Client: The target is the nitrite reductase small subunit NirD, and the site poses a mixed chemical problem. Strands offer their backbone for hydrogen bonding, a basic arginine and an acidic aspartate sit close by, and a greasy stretch of proline, valine and leucine surrounds a histidine. One small binder has to answer all of that. These are the two chains.
Target sequence: MSQLAYALENQPEIQQQPVLLCQQQDLVPYSGVAARFAEHAIALFYLPGKEVELYGVSHIDPASGAPVMAHGLLGESKGAFYIAAPLHKQQYQLSDGQCLSDSTLKLQVFNVQLQHGQVWLLPPME
Starting binder: EEKYAWIINFPYIYKEAFERVLKGEDEEEIFEEIKEYFKENAKKYVKVDPEEFEKFIDEEAKYLLLILLEERKRRLN

Structure prediction before any mutation:
């Protein structure tokens, strides 16, 4: 079973209504914050002043199975943002979760929005 | 049935806990300090099972300590 297939098989049921995760003041600019909703462990990255200001990805590193991604090191190259996992140093693009060095690894991406000072988890886009 | 909790303030606890790690202080004591910090600073916006919250806190503190120990190893080399 590939790392991607494992991640997809272990996703909980998709929620149908927006869920308030936190307030904007709970976020740390250019650093990760961990949140949990149902079985999801979510790492939130707040990038004020950038074209996309908020990303939500799995807190669980698919390479190790460890809940560490909010501690990851943020990097930027040509306007794209990526996160280096703390322990194994795998790098994932924030926009789509693709691992830069291993095409079999993908970090789950969540549909999150910052609206009127609040951080919402939305149903996945179709 | 809903399960989640928030953990905020990584920058502050990271600095304080790492200073203790660098001094070689007792790892179990550092672990407990991290757990207490997370419990005190976690925000809860949806109802959570207290047992699941405690497991989440233990797991987050365990991995933060592991990350700090690996960072110490890098700096001592």
């Amino acid at each position: 079973m590939s790392q991607l297939a494992y991640a997809l098989e272990n996703q909980p049921e998709i929620q149908q209504q927006p869920v308030l995760l936190c307030q904007q003041q709970d976020l740390v600019p250019y650093s990760g914050v961990a949140a949990r909703f149902a079985e999801h462990a979510i790492a939130l990255f707040y990038l004020p002043g950038k074209e996309v200001e908020l990303y939500g990805v799995s807190h669980i590193d698919p390479a190790s199975g460890a809940p560490v991604m909010a501690h990851g090191l943020l990097g930027e190259s040509k306007g794209a943002f990526y996160i280096a996992a703390p322990l194994h140093k795998q790098q994932y693009q924030l926009s789509d979760g693709q691992c830069l060095s291993d095409s079999t690894l993908k970090l789950q991406v969540f549909n999150v929005q910052l609206q009127h000072g609040q951080v919402w988890l939305l149903p996945p886009m179709e | 049935e809903e399960k989640y909790a928030w953990i905020i303030n990584f920058p502050y606890i990271y600095k304080e806990a790492f200073e203790r790690v660098l001094k070689g202080e007792d790892e179990e004591e550092i672990f407990e300090e991290i757990k207490e910090y997370f419990k005190e600073n976690a925000k809860k916006y949806v109802k959570v099972d207290p047992e699941e919250f405690e497991k989440f806190i233990d797991e987050e503190a365990k991995y933060l300590l592991l990350i700090l120990l690996e960072e110490r190893k890098r700096r001592l080399n």

Consultant: Structures and outcomes here are computed, not measured: each effect on binding is judged from a predicted complex and how its interface is rated. Each mutant is compared with the best design so far, and replaces it only if binding is predicted to improve.

Client: Characterise the effect of K3->N, Y4->A, P11->K and I67->V, made together, on binding to the target. In the binder's first loop, K3 lies against the target's A38, and Y4 has slight contact with R36, F37 and A38. P11 opens helix 1 and rests on V28. I67, in helix 3, sits among V68, H71, P86 and L87.

Consultant: Binding is predicted to be about unaltered, so the starting binder remains the best design so far. N3 has only a light contact with L20, A4 and K11 touch the target weakly, and V67 keeps all four of the old neighbours. Valine is smaller but still apolar, which probably suits that greasy surface. The other three effects can't be separated.

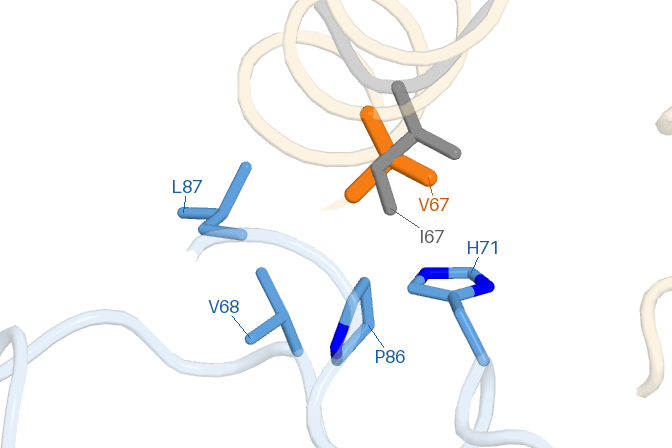
I67->V beside the target's V68, H71, P86 and L87, with the old side chain gray, the new one orange and the target's residues blue. These views use one predicted model apiece and draw its polar contacts as dashes; a bond that most other predictions lack is treated as absent in the text.

Client: Does the set K3->R, N9->D, F56->I and E70->A reduce binding to the target? K3 lies against A38, N9 in the loop before helix 1 has no steady contact, F56 in helix 3 covers R36, and E70, further along that helix, lightly meets L87.

Consultant: No, it is predicted to increase it, and this mutant becomes the best design so far. R3 now lies against F37, D9 makes light contact with V28, and I56 still covers R36. A70 touches nothing steadily, and the binder's L66 loses its hold on L87. The contacts don't explain the gain, and it belongs to the four mutations jointly.

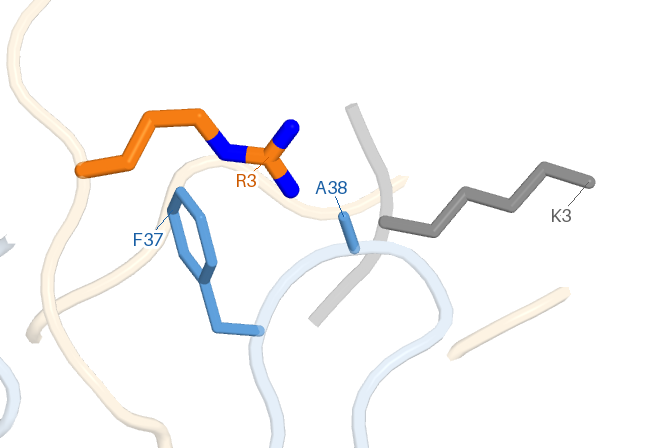
K3->R near the target's F37 and A38, with the old binder laid onto the new pose.

Client: I would like to ask, if you don't mind, whether L64->Q is bad news for binding. L64 is in the binder's helix 3, with its side chain against H71.

Consultant: Yes, the prediction is bad news, and the best design so far stands. Q64 still lies against H71 and even gains a hydrogen bond to it. Presumably that bond doesn't repay the loss of a greasy side chain here.

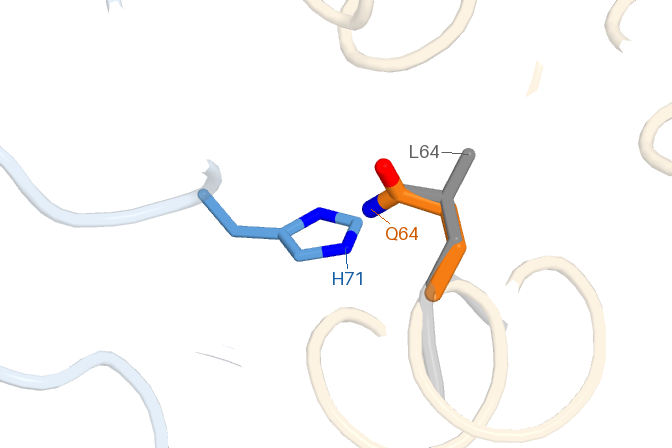
L64->Q beside the target's H71.

Client: Should I expect W6->L to boost binding? W6 is in the binder's strand 1. Its backbone hydrogen-bonds with the backbone of R36, and its large ring system covers that same arginine.

Consultant: Yes, a boost is predicted, and the L6 mutant is now the best design so far. The backbone hydrogen bond with R36 stays, while the side-chain packing goes. The contact list alone doesn't explain the gain; a smaller apolar side chain may simply be easier to accommodate.

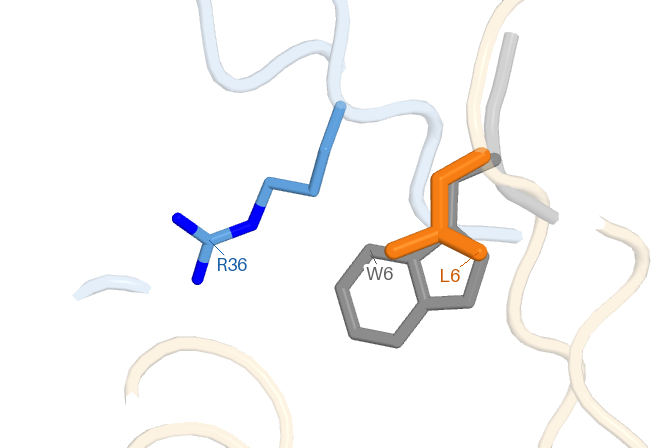
W6->L beside the target's R36.

Client: Where does the I56->W mutant land relative to the best design so far? I56 is the helix 3 residue that covers R36.

Consultant: Below it, by prediction, so I56 stays. W56 also covers R36, but elsewhere Y4 loses its packing on L20 and A5 its backbone hydrogen bond with L21. Tryptophan's bulk may be more than this position takes easily.

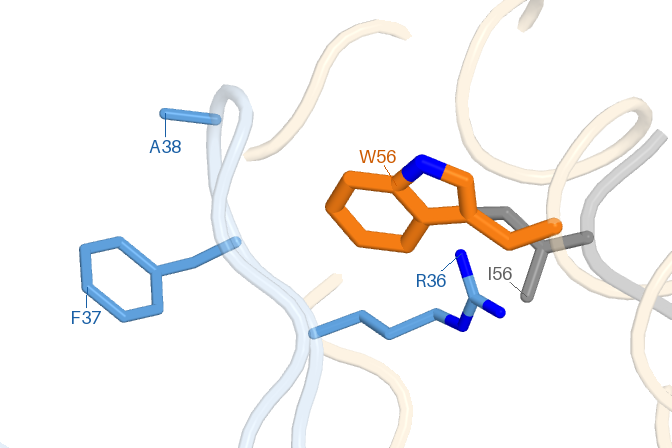
I56->W near the target's R36, F37 and A38.

Client: Characterise the effect of D9->N on binding to the target. D9 sits in the loop before helix 1 and rests against V28.

Consultant: Binding is predicted to suffer, and D9 is kept. N9 has just a light touch on D26 and V28, while the binder's R74 moves against K89. The swap removes a negative charge at nearly constant size, so the charge may matter, though the contacts don't show how.

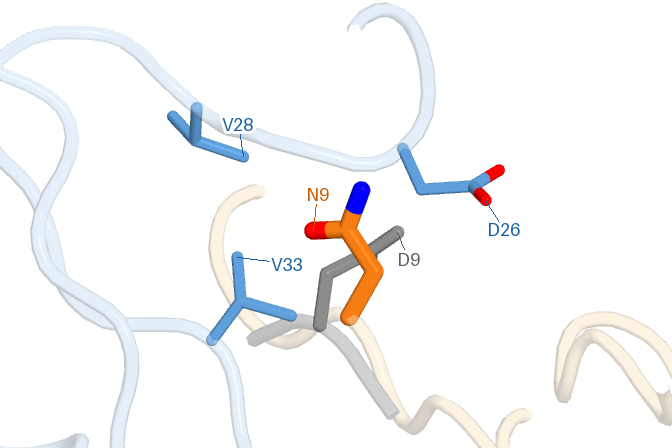
D9->N near the target's D26, V28 and V33.

Client: Does L64->Y reduce binding to the target? L64 still has its side chain against H71.

Consultant: Yes, the prediction is a reduction, and L64 stays. Y64 also lies against H71, L6 now packs on R36, and the side chain of R74 hydrogen-bonds to the backbone of P86. Even with those additions the mutant falls short, perhaps because tyrosine is larger and more polar than leucine.

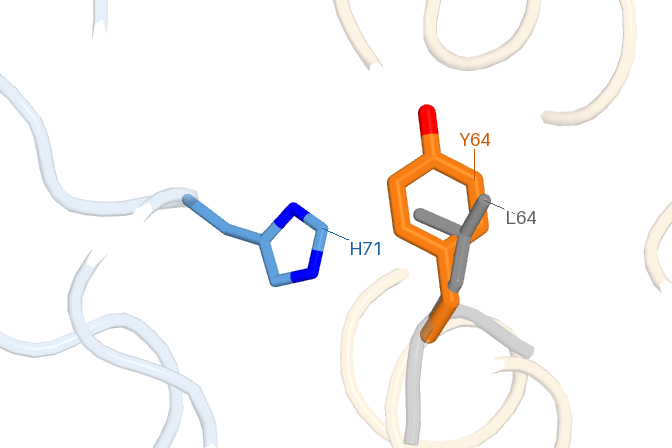
L64->Y beside the target's H71.

Client: I would like to ask whether Y14->R is bad news for binding. Y14 is in the binder's helix 1 and has no steady contact with the target.

Consultant: No, it's predicted to be good news, and the R14 mutant becomes the best design so far. R14 forms a hydrogen bond to H71, where the tyrosine made none. A long, polar side chain probably turns an idle position into a useful one.

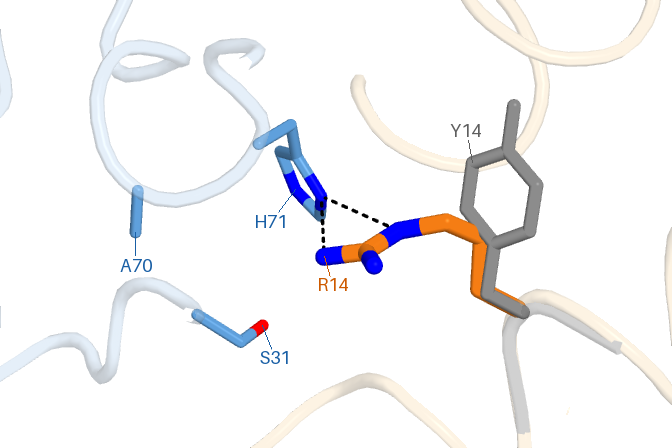
Y14->R near the target's S31, A70 and H71.

Client: Should I expect I56->W to boost binding now that the background has changed? I56 still covers R36.

Consultant: No, expect a decline again. W56 covers R36, D9 rests on V28, and K43 forms a salt bridge with D26, yet the mutant is still predicted to bind less well. Nothing in the contacts accounts for that; bulk remains the likely suspect. The best design so far is unchanged.

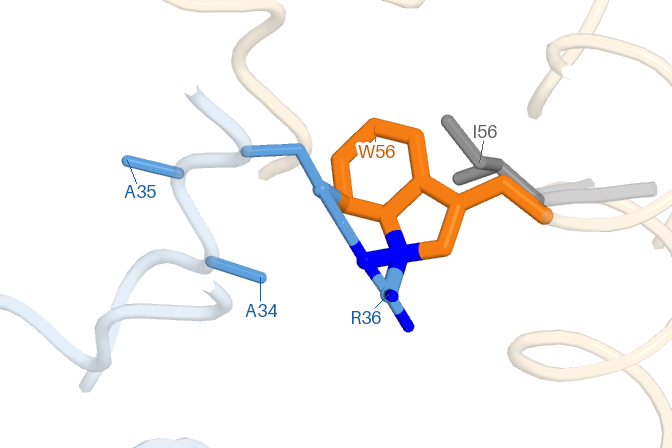
I56->W near the target's A34, A35 and R36.

Client: Where does the mutant with R3->H, A5->G, Y45->F and L64->Q land relative to the best design so far? In the first loop, the backbones of R3 and A5 hydrogen-bond with those of L20 and L21, and A5 also packs against L21. Y45, in a later loop, hydrogen-bonds to D26 and lies against it. L64 rests on H71.

Consultant: Far below it, by prediction, so none of the four is kept. H3 has no steady contact, G5 only grazes R36, and F45 moves onto L21. Q64 holds H71 with a hydrogen bond, but Y4 loses its backbone bond with L20. Phenylalanine has no hydroxyl, which likely explains the missing bond to D26, but the blame is shared among the four.

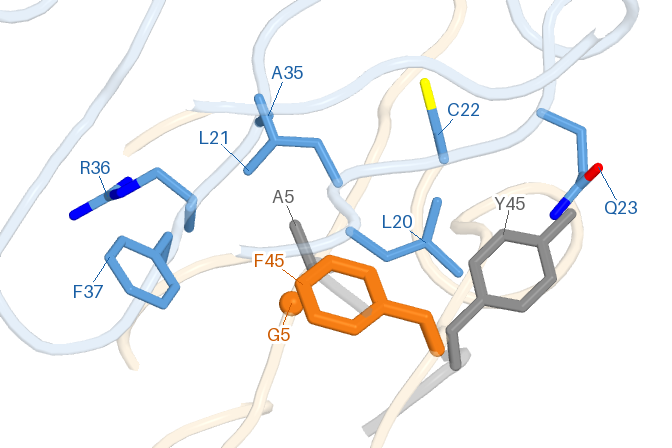
A5->G and Y45->F near the target's L20, L21, C22, Q23, A35, R36 and F37.

Client: Characterise the effect of E60->N on binding to the target. E60, in helix 3, forms a salt bridge with R36 and a hydrogen bond to H59.

Consultant: Binding is predicted to suffer badly, and E60 stays. N60 keeps the bond to H59 but not the salt bridge, presumably because asparagine carries no charge to offer R36. E59 loses its salt bridge with R36 too, and A5 its backbone bond with L21. New salt bridges, E52 with R36 and K43 with D26, don't make up for it.

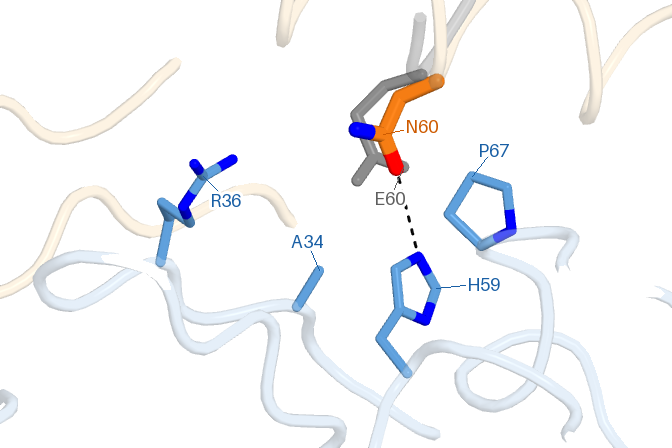
E60->N near the target's A34, R36, H59 and P67.

Client: Does the set A5->I, R14->E, R20->K and L66->E reduce binding to the target? A5 bonds through its backbone with L21 and packs on it, R14 hydrogen-bonds to H71, R20 in helix 1 has no steady contact, and L66 in helix 3 lightly meets L87.

Consultant: Yes, a reduction is predicted, and the best design so far stays. I5 packs on L21 and F37 but loses the backbone bond, and Y4 loses its own with L20. E14 still bonds to H71, K20 remains without contact, and E66 just meets L87. D9, K43 and Y45 gain packing on V28, D26 and C22. A charged glutamate probably suits greasy L87 poorly, but no single mutation can be held responsible.

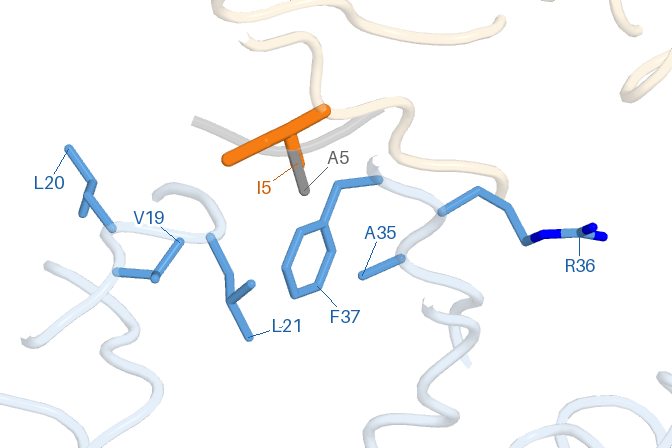
A5->I near the target's V19, L20, L21, A35, R36 and F37.

Client: I would like to ask whether L64->A is bad news for binding. L64 lies against H71.

Consultant: Yes, bad news is predicted, and L64 stays. A64 has no steady contact with the target, although I7 newly packs on V33. Alanine is probably too small to cover the histidine.

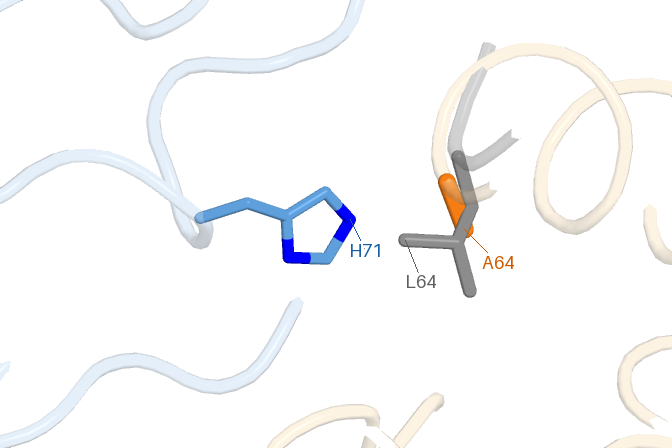
L64->A beside the target's H71.

Client: Should I expect A5->L, P11->A, Y45->M and E60->D, made together, to boost binding? A5 bonds with and packs on L21, P11 rests on V28, Y45 bonds to D26 and lies against it, and E60 pairs with R36 and bonds to H59.

Consultant: No, expect a steep decline; the best design so far holds its place. L5 packs on L21 and F37 without the backbone bond, and A11 and M45 make only weak contacts. D60 keeps the salt bridge but loses H59, and Y4 loses its backbone bond with L20. K43 does pair with D26. Methionine can't replace tyrosine's hydroxyl, a likely part of the problem, but the four can't be untangled.

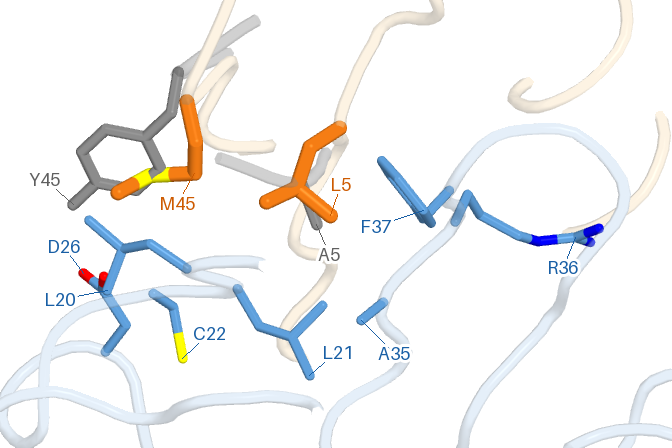
A5->L and Y45->M near the target's L20, L21, C22, D26, A35, R36 and F37.

Client: Where does the L6->W mutant land relative to the best design so far? L6, in strand 1, has a backbone hydrogen bond with R36.

Consultant: Below it, by prediction, so L6 stays. W6 keeps that bond and packs on R36 as well. I7 and D9 reach V33 and K43 pairs with D26, but Y4 loses its backbone bond with L20 and E59 its salt bridge with R36. Leucine's smaller size again seems the better fit.

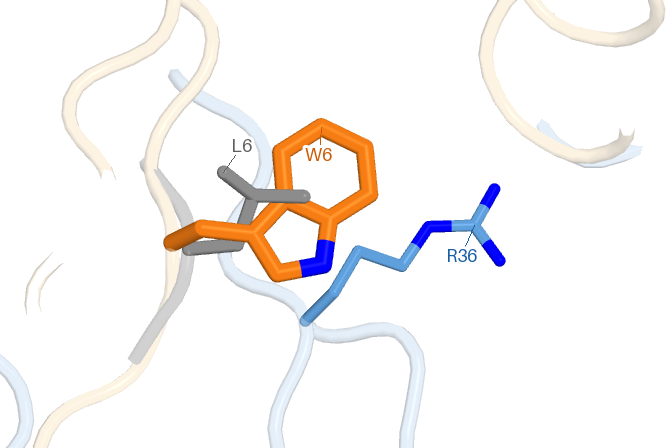
L6->W beside the target's R36.

Client: Characterise the effect of Y4->M on binding to the target. Y4 has a backbone hydrogen bond with L20, packs on it, and also hydrogen-bonds to Q23.

Consultant: Binding is predicted to be about unaltered, so Y4 is kept. M4 loses both hydrogen bonds but packs on L20 and C22. Its flexible, apolar side chain may compensate through that greasy contact.

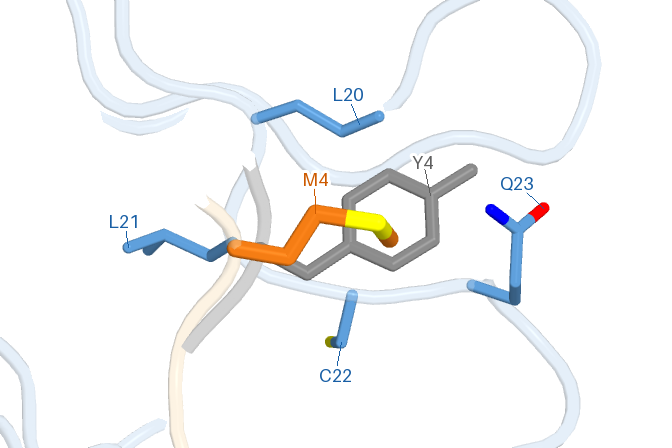
Y4->M near the target's L20, L21, C22 and Q23.

Client: Does D9->N reduce binding to the target in the present background? D9 now has only light contact with V28 and V33.

Consultant: No, binding is predicted to hold, though without a gain, so D9 stays. N9 has the same light contacts, and R3 packs on F37. With so little touching the target, the charge probably counts for little here.

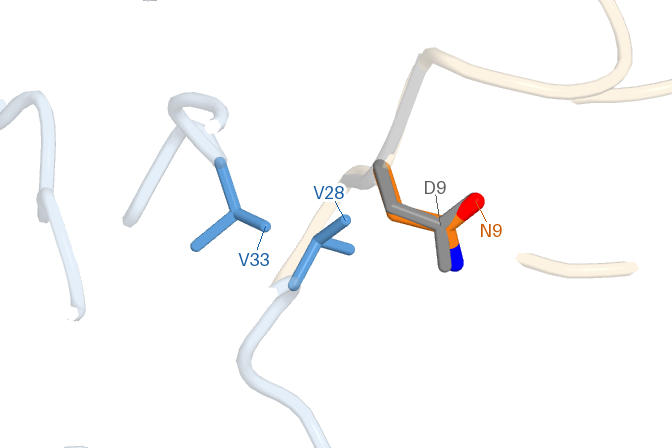
D9->N near the target's V28 and V33.

Client: I would like to ask whether I7->Y is bad news for binding. I7, in strand 1, packs on C22 and A35.

Consultant: Yes, very bad news by prediction, and I7 stays. The side chain of Y7 hydrogen-bonds to the backbone of D26 and packs on D26 and V33, leaving C22 and A35. Y4 and A5 both lose their backbone bonds, with L20 and L21. Tyrosine is probably too large and polar for this spot.

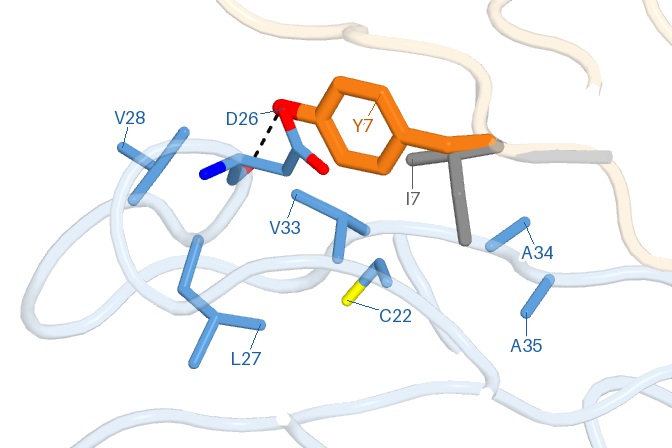
I7->Y near the target's C22, D26, L27, V28, V33, A34 and A35.

Client: Should I expect E2->K, Y4->P, F10->I and Y45->D to boost binding? E2 packs on L20, Y4 bonds with L20 and Q23, F10 before helix 1 covers V33, A34, A70 and H71, and Y45 bonds to D26.

Consultant: No, expect a large decline; the best design so far is unchanged. K2 makes weak contact with L20, P4 packs on L20 and L21 without the hydrogen bonds, and I10 keeps only H71. D45 has no steady contact, and I7 gains V33. An aspartate facing the target's own D26 would likely be repelled, but the loss belongs to all four mutations.

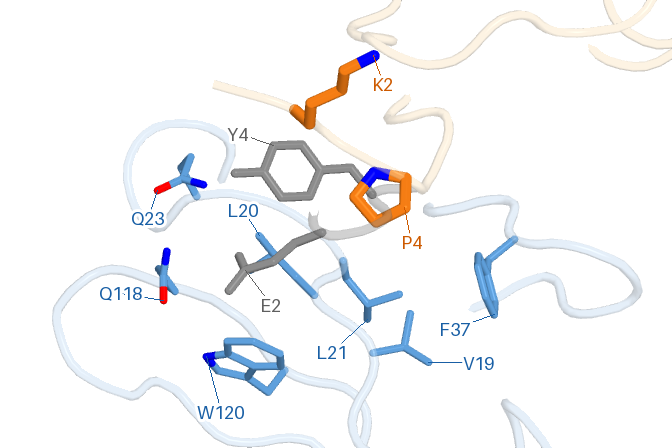
Y4->P and E2->K near the target's V19, L20, L21, Q23, F37, Q118 and W120.

Client: Which design stands at the end?

Consultant: The R14 mutant, which carries K3->R, W6->L, N9->D, Y14->R, F56->I and E70->A. It is predicted to bind far better than the starting binder; whether it truly binds is unknown.
Final binder: EERYALIIDFPYIRKEAFERVLKGEDEEEIFEEIKEYFKENAKKYVKVDPEEFEKIIDEEAKYLLLILLAERKRRLN

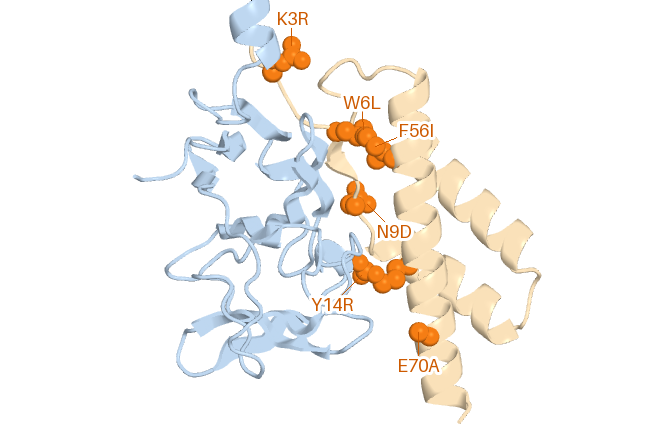
The whole final complex, target pale blue and binder pale orange, with the side chains that differ from the start as orange spheres.

Client: What does this target want from a binder?

Consultant: The predictions favor a first segment that bonds through its backbone with L20, L21, A34 and R36 while its side chains stay modest. Position 7 wants an apolar side chain such as isoleucine, not tyrosine, and position 6 prefers leucine to tryptophan in both directions tested. Position 5 probably wants alanine, though glycine, isoleucine and leucine were tried only within losing groups. Position 4 tolerates methionine; proline is doubtful.

R36 wants acid from helix 3. E60 matters most clearly, since asparagine there costs a great deal, and E59 pairs with R36 too. Over the same arginine, position 56 favors isoleucine over tryptophan. D26 seems to want the tyrosine at 45: phenylalanine, methionine and aspartate all lose its hydrogen bond, though always alongside other mutations.

H71 wants leucine at 64, since glutamine, tyrosine and alanine each do worse alone, plus a long polar partner at 14, where arginine helps. Around V68, P86 and L87, an apolar residue at 67 fits, and valine seems tolerated. Position 9 gives no firm lesson.

What to avoid is bulk along the first strand, loss of the acid facing R36, and polar replacements at 64. One untested concern remains: the binder's R74 sits close to the target's K89, and like charges repel.